The target was the small ribosomal subunit protein uS8 from Xylella fastidiosa.

Target sequence: MSMTDPIADMLVRIKNAASVGKPNVRFPFSKVKLAIALVLKNEGYIFDAKVIQSDNSKSDIEVVLKYFEGRPVIRILKRVSRSGLRKYCGKAELPEVLGGLGVSIISTSKGIMTDSKARESGVGGEVLCFVA

Starting minibinder sequence: GPLLTDEEFDAIILELRNGLRRGAAPADVLRVLLEMARRTERAERLRILREAVAFMEYRIRESGEVPTEESRRLKEELRAEIERKLAAQ

Here is the predicted structure of the unmutated complex.
Amino acid sequence: MSMTDPIADMLVRIKNAASVGKPNVRFPFSKVKLAIALVLKNEGYIFDAKVIQSDNSKSDIEVVLKYFEGRPVIRILKRVSRSGLRKYCGKAELPEVLGGLGVSIISTSKGIMTDSKARESGVGGEVLCFVA
Amino acid sequence: GPLLTDEEFDAIILELRNGLRRGAAPADVLRVLLEMARRTERAERLRILREAVAFMEYRIRESGEVPTEESRRLKEELRAEIERKLAAQ
Repeated sequence: MSMTDPIADMLVRIKNAASVGKPNVRFPFSKVKLAIALVLKNEGYIFDAKVIQSDNSKSDIEVVLKYFEGRPVIRILKRVSRSGLRKYCGKAELPEVLGGLGVSIISTSKGIMTDSKARESGVGGEVLCFVA
Repeated sequence: GPLLTDEEFDAIILELRNGLRRGAAPADVLRVLLEMARRTERAERLRILREAVAFMEYRIRESGEVPTEESRRLKEELRAEIERKLAAQ
């Protein structure tokens, strides 16, 4: 992914690392990336996400990937709203991934959260990605 | 058998989501989906189950392992049940 979509870059790095069975993956820090990673952790798709300091005083996020019987827990990780075509939904239009078998991650005025939490909070927002 | 209410359908979907993240065996998930398909007549709900079948097929194919005979049979029966009921709409 180009650096014009840092979220897409994060998702590709996670998916690629998971596909080859790496224990963890790192990518440059941003508040949005960390918030997405923490939703993934809270939903049980990854073991952990933490901010680490690099040698040049820049920060990275390290994600500890989650596996069961040698296969990644994350099977689908797709960028939805992209730099060339943003996707916004009201609370009644938030996408339900695979009938509820997966989640969508939404950027709202109240923070970055799952589609179910956004509906519960009465807000819509930008649909960042799908996870299943 | 009795048809699932919307509340029952949604509760089973959530249980399946939790099981998938915990590594539930494909045959176990397919068995639950098949029972749901037998107890569902509404086209909207049947289309949700069709999406679930497609997702399970993707997961089995991605695993690289040969599907068990039980998983193959359950998938075939599940798909047939869904499509028969959708065609009857």

All structures and effects on binding were predicted by computer rather than measured.

## Mutant 1: A52N

We begin in helix 3 of the binder with A52N, at an alanine that only grazed the target's Leu101. This substitution was predicted to be highly advantageous.

The asparagine packed against Leu101 and hydrogen-bonded to the target backbone at Leu98 and Gly99, while binder Glu51 gained a bond to Gly99. A short polar side chain probably suited this loop's exposed backbone. The mutant became the parent sequence, the best design so far and the basis for the next comparison.

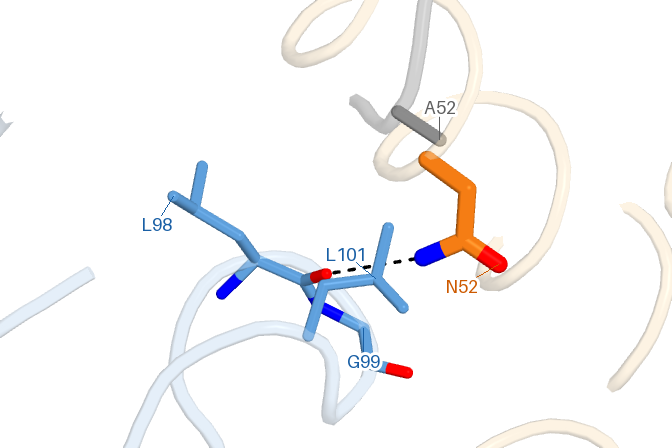
A52N beside target Leu98, Gly99 and Leu101, with the old side chain in gray, the new one in orange and target residues in blue. Throughout, dashed lines are the polar contacts of just the one model drawn; the text follows the consensus of the predictions, so the two can differ.

## Mutant 2: N52A and S63D

Next, N52A removed that asparagine and its backbone bonds, while S63D replaced a helix 3 serine that hardly reached target Arg71. The pair was predicted to be advantageous.

Asp63 formed salt bridges with target Arg71 and Arg75, and binder Tyr58 gained a hydrogen bond to the Arg75 backbone. Notice that this mutant differed from the start only by S63D. Its advantage over the start therefore belonged to the aspartate, probably because its negative charge complemented the two arginines. It became the parent sequence.

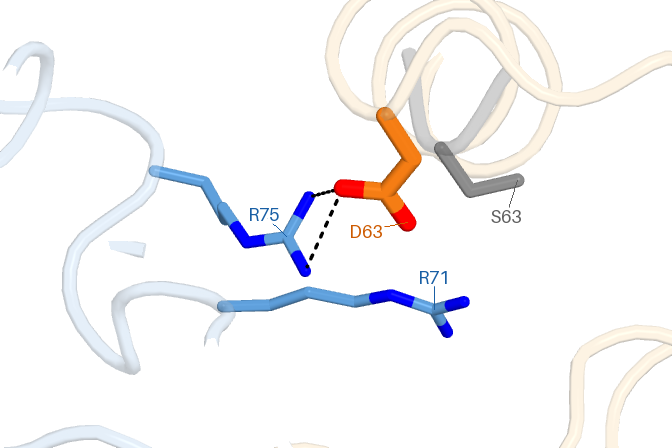
S63D with target Arg71 and Arg75.

## Mutant 3: R21K and I48Q

In helix 1, R21K replaced an arginine that touched target Glu43, Tyr45 and Val73, with a salt bridge to Glu43. In helix 3, I48Q replaced an isoleucine resting on target Gly99. Together they were predicted to be advantageous.

Lys21 lost the salt bridge but kept a hydrogen bond to the Glu43 backbone and lay against target Gly44, Tyr45 and Val73. Gln48 hydrogen-bonded to target Glu96 and the Gly99 backbone. Those bonds, impossible for an isoleucine side chain, may have helped, but neither substitution was tested alone. Both were carried into the parent sequence.

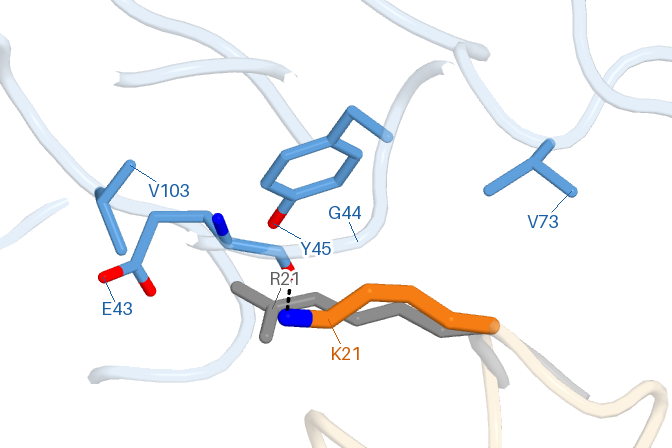
R21K among target Glu43, Gly44, Tyr45, Val73 and Val103.

## Mutant 4: R17M

Now consider Arg17 in binder helix 1, which hydrogen-bonded to the backbone of target Gly100 and lay along Leu101, Gly102 and Val103. R17M was predicted to be severely damaging.

The mutant could not be placed reliably on the target, so there were no new contacts to interpret. Methionine is long and flexible but lacks arginine's charged, hydrogen-bonding tip, which may have anchored the helix to this loop.

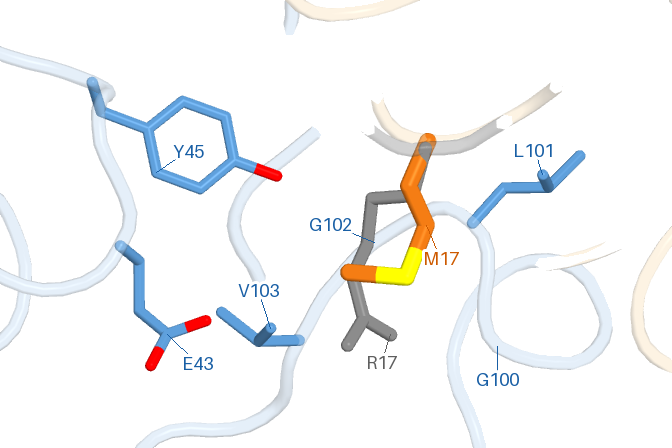
R17M with target Glu43, Tyr45 and Gly100 through Val103.

## Mutant 5: R59D

R59D reversed the charge of a helix 3 arginine that sat against target Arg75, one positive group beside another. The predicted effect was strongly damaging.

Asp59 did form a salt bridge with Arg75. However, binder Glu62 lost its own bridge to that arginine, and binder Tyr58 lost its backbone bond. One reading is that a third acid near Glu62 and Asp63 upset an arrangement that already accommodated Arg75. Judging one charge pair without its neighbours would have misled us.

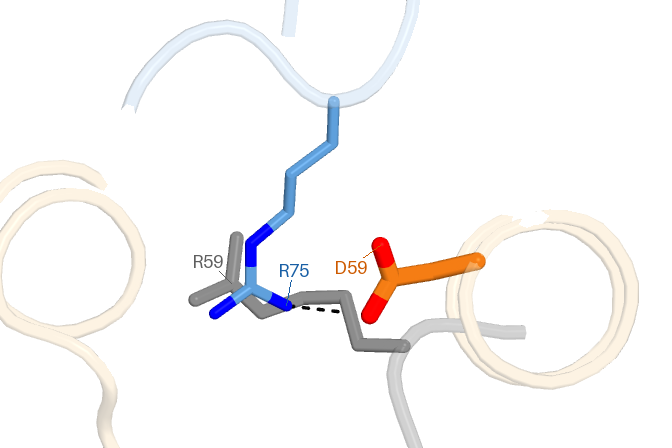
R59D next to target Arg75.

## Mutant 6: R17D and M56I

R17D replaced the arginine lying along target Gly100 through Val103, and M56I changed a helix 3 methionine at the fringe of target Leu101. This combination was predicted to be very damaging.

Asp17 kept only the Leu101 contact, while Ile56 stayed as peripheral as the methionine. The short acid's inability to donate a hydrogen bond to Gly100 was a plausible cause, although M56I could have contributed.

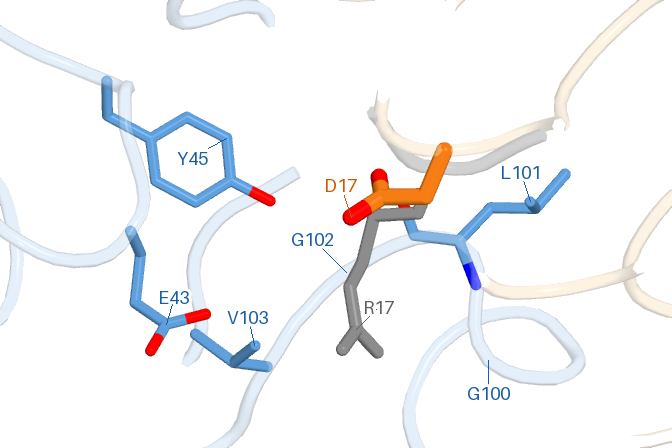
R17D near target Glu43, Tyr45 and Gly100 through Val103.

## Mutant 7: R22M

Binder Arg22, in helix 1, merely brushed target Phe68. R22M was predicted to be tolerated, with essentially no change.

Methionine made the same glancing contact, suggesting that the positive charge contributed little here. With nothing gained, the parent sequence kept Arg22.

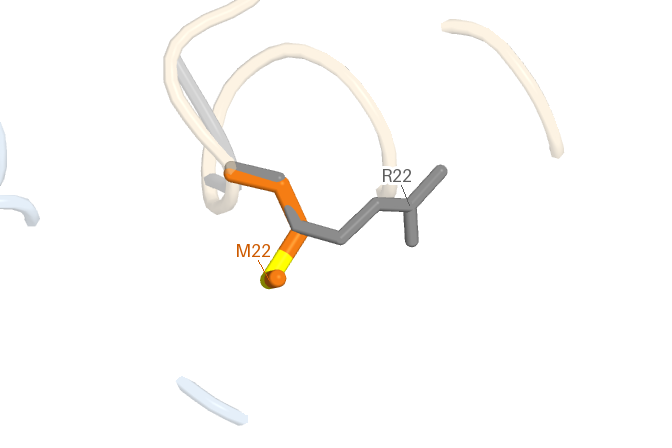
R22M, with no target residue close enough to be drawn.

## Mutant 8: R22Y and A52Y

Here two tyrosines arrived together: R22Y at the position skimming target Phe68, and A52Y where alanine now rested on target Leu101. They were predicted to be highly damaging.

Tyr22 remained marginal. Tyr52 hydrogen-bonded to the target backbone at Leu98 and Gly99, as asparagine had. But binder Arg17 lost contact with target Gly102 and Val103, and binder Leu20 came off Leu101. The large ring at 52 may have crowded helix 1 away from the loop, though its effect was not separated from that of R22Y.

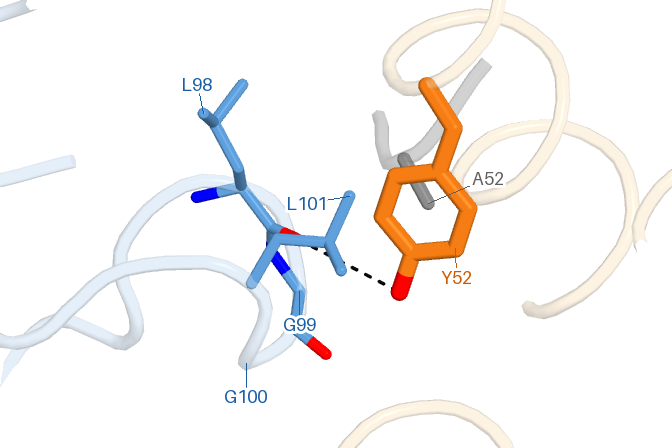
A52Y beside target Leu98, Gly99, Gly100 and Leu101.

## Mutant 9: Y58L and R59Y

Y58L and R59Y changed neighbours in helix 3. Tyr58 had touched target Ile76 and bonded to the backbone of target Arg75, against which Arg59 also lay. In the prediction, the pair was severely damaging.

Leu58 still touched Ile76 but could not make the backbone bond. Tyr59 hydrogen-bonded to Arg75 and contacted Ile76. Farther away, binder Gln48 lost its bond to target Glu96, so the helix may have settled differently. Either substitution could have been responsible.

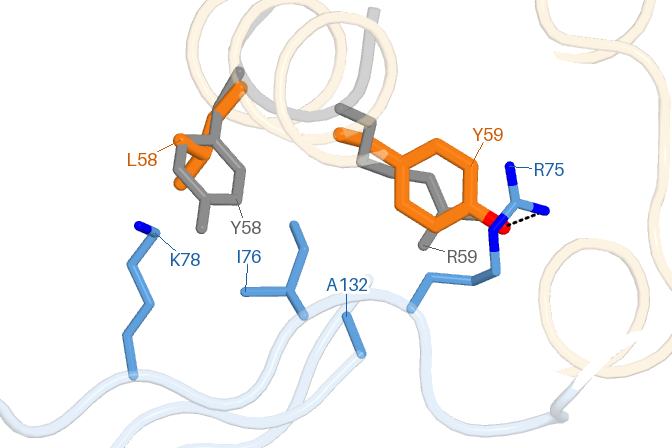
Y58L and R59Y with target Arg75, Ile76, Lys78 and Ala132, the old binder overlaid on the new pose.

## Mutant 10: K21Q and G23F

K21Q replaced the lysine that bonded to the target's Glu43 backbone and touched Gly44, Tyr45 and Val73. G23F replaced a loop glycine just within reach of target Phe68. The mutant was predicted to be strongly damaging.

Gln21 preserved the lysine's contacts and Phe23 packed against Phe68 and Val73, so the local contacts did not explain the outcome. Elsewhere, binder Tyr58 and Arg59 each lost an interaction with target Arg75. Losing lysine's charge or glycine's backbone freedom might have mattered.

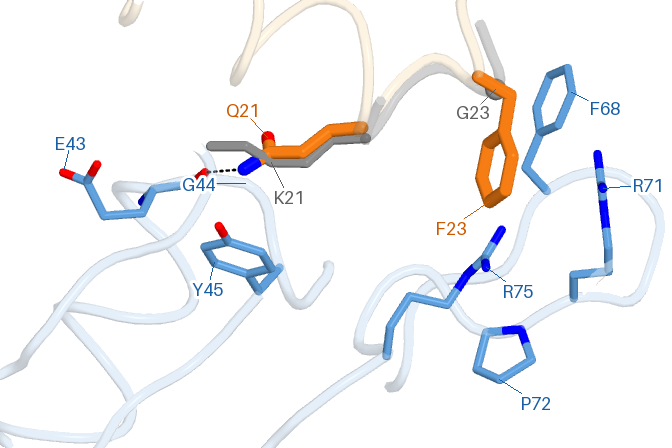
K21Q and G23F with target residues including Glu43, Gly44, Tyr45 and Phe68.

## Mutant 11: E51N and R59Y

Back in helix 3, E51N shortened a glutamate lying against target Leu98, and R59Y replaced the arginine beside target Arg75. Their joint effect was predicted to be very damaging.

Asn51 scarcely reached the target loop. Tyr59 hydrogen-bonded to Arg75, but binder Glu62 lost its salt bridge there. Losses at two points along the helix probably outweighed the new bond.

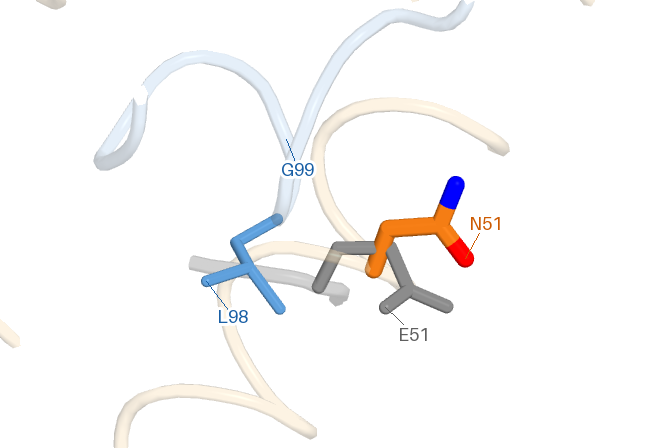
E51N near target Leu98 and Gly99.

## Mutant 12: Q48H and F55M

Q48H replaced the glutamine bonded to target Glu96 and Gly99. F55M replaced a helix 3 phenylalanine nestled among target Ile76, Leu98, Leu101 and Ala132. These substitutions were predicted to be severely damaging.

His48 touched Gly99 but made neither hydrogen bond, and Met55 reached only the two leucines. Binder Tyr58 and Glu62 also lost their polar links to target Arg75. The broad phenyl ring probably covered this hydrophobic patch better than a slender chain, but the losses at 48 could have mattered as much.

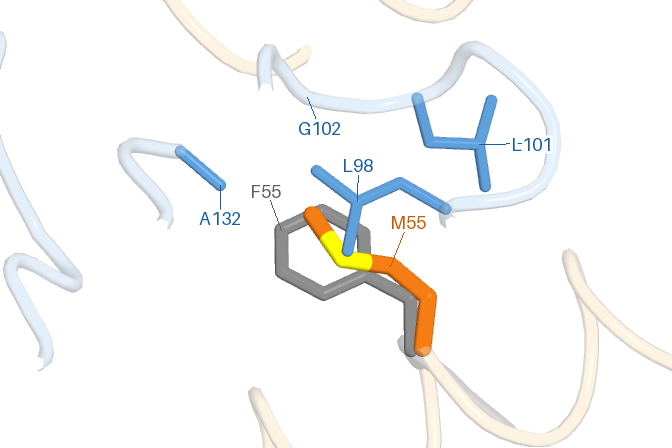
F55M with target Leu98, Leu101, Gly102 and Ala132, the old binder superimposed on the new pose.

## Mutant 13: R17W

R17W put a large aromatic ring in place of the arginine that bonded to target Gly100 and touched Leu101 through Val103. It was predicted to be highly damaging.

No dependable model of the complex emerged. Taken with the methionine and aspartate mutants, this suggested that the site favored arginine's combination of reach, charge and hydrogen bonding.

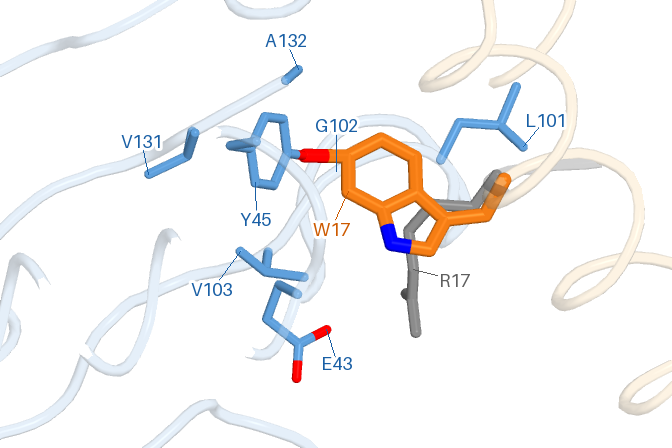
R17W among target residues including Glu43, Tyr45, Leu101, Gly102 and Val103.

## Mutant 14: Y58D and D63W

Y58D replaced the tyrosine contacting target Arg75 and Ile76, while D63W replaced the aspartate bridging target Arg71 and Arg75. A strongly damaging effect was predicted.

Asp58 made no lasting contact with the target. Trp63 leaned on Arg71, but both salt bridges were gone. Lost packing at 58 and lost charge pairing at 63 were both plausible causes.

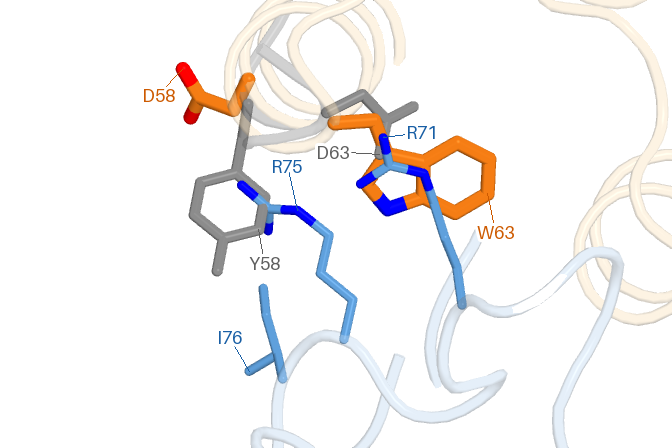
Y58D and D63W with target Arg71, Arg75 and Ile76.

## Mutant 15: R59Y

R59Y now appeared alone, at the arginine resting against target Arg75. It was predicted to be damaging.

Tyr59 hydrogen-bonded to Arg75, with a backbone bond as well, so the contacts offered no clear explanation. Perhaps Arg59 had helped to balance the binder's nearby acids, which would also fit R59D. The penalty was smaller than in mutants 9 and 11, suggesting that Y58L and E51N had added costs there.

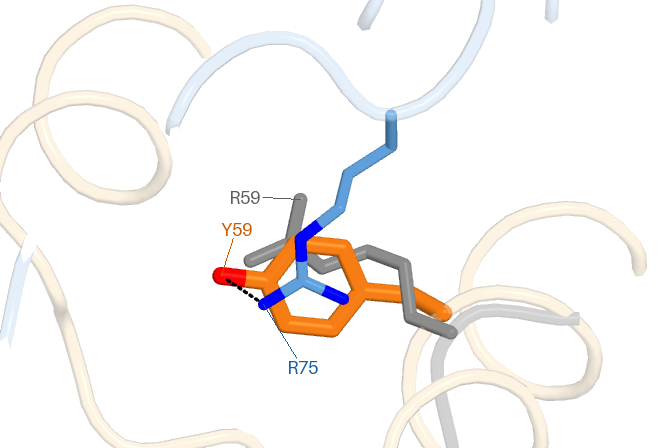
R59Y beside target Arg75.

## Mutant 16: R59Y and D63G

The same R59Y substitution beside target Arg75 came with D63G, which removed the side chain paired with target Arg71 and Arg75. This mutant was predicted to be damaging.

Tyr59 again bonded to Arg75, Gly63 made almost no contact, and binder Tyr58 lost its backbone bond. Yet the penalty was broadly like that of R59Y alone. The contacts did not explain why losing two salt bridges cost no more; their value may have depended on the residue at 59.

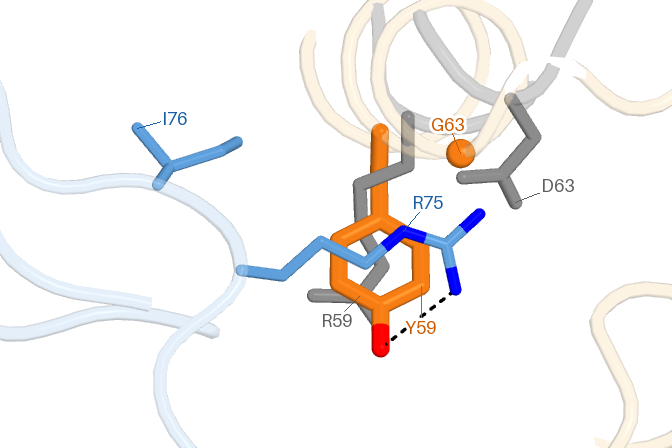
R59Y and D63G with target Arg75 and Ile76, the old binder overlaid on the new pose.

## Mutant 17: Y58W

Y58W enlarged the ring that touched target Ile76 and bonded to the backbone of target Arg75. The substitution was predicted to be tolerated, leaving the design about level with the parent sequence.

Trp58 packed against both residues without the hydrogen bond, and binder Glu65 lost its salt bridge to target Arg71. Broader aromatic contact may have offset these losses. The parent sequence kept Tyr58.

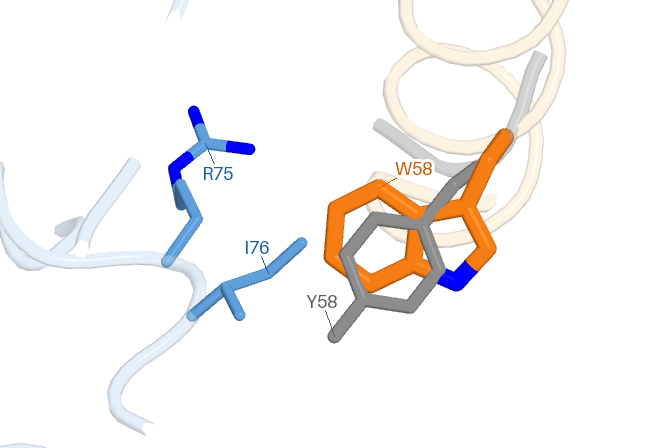
Y58W next to target Arg75 and Ile76.

## What the predictions favored

The best design overall was mutant 3, carrying R21K, I48Q and S63D. Together these were predicted to be highly advantageous over the start, with a confidently modelled interface.

Final sequence: GPLLTDEEFDAIILELRNGLKRGAAPADVLRVLLEMARRTERAERLRQLREAVAFMEYRIREDGEVPTEESRRLKEELRAEIERKLAAQ

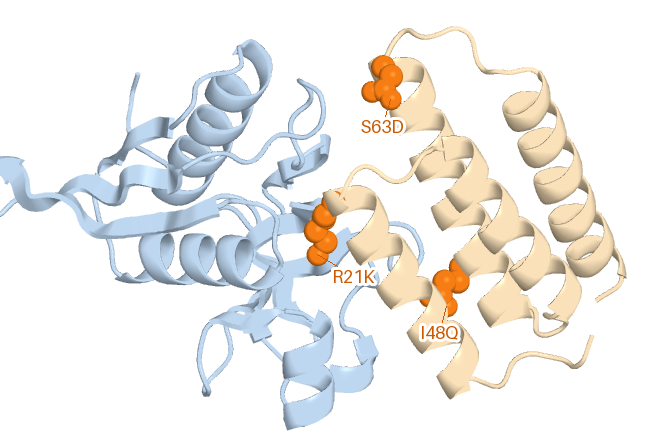
The whole final complex, with the target in pale blue, the binder in pale orange and the side chains that differ from the start as orange spheres.

So what did this target want? Around its Glu96 to Leu101 loop, the predictions favored hydrogen-bond donors that reached the backbone, above all binder Arg17. Gln48 served the same loop and was favored together with Lys21, which reached the target's Glu43 backbone. Binder Ile13, Leu20, Glu51 and Ala52 supplied packing, and Phe55 spanned the hydrophobic patch of target Ile76, Leu98, Leu101 and Ala132. Position 52 appeared to suit small residues, either alanine or asparagine.

Around target Arg71 and Arg75, the predictions favored an aspartate at binder position 63 alongside Glu62 and Glu65, an aromatic ring at 58, and arginine at 59 despite the like charge. The peripheral position 22 accepted methionine.

The predictions argued against replacing binder Arg17 or Arg59. Less certainly, because these substitutions came in pairs, they also disfavored bulky rings at 23, 52 and 63, shorter reach at 48 and 51, and losing the rings at 55 and 58. A new hydrogen bond or salt bridge often brought no predicted benefit when existing contacts were lost along with it.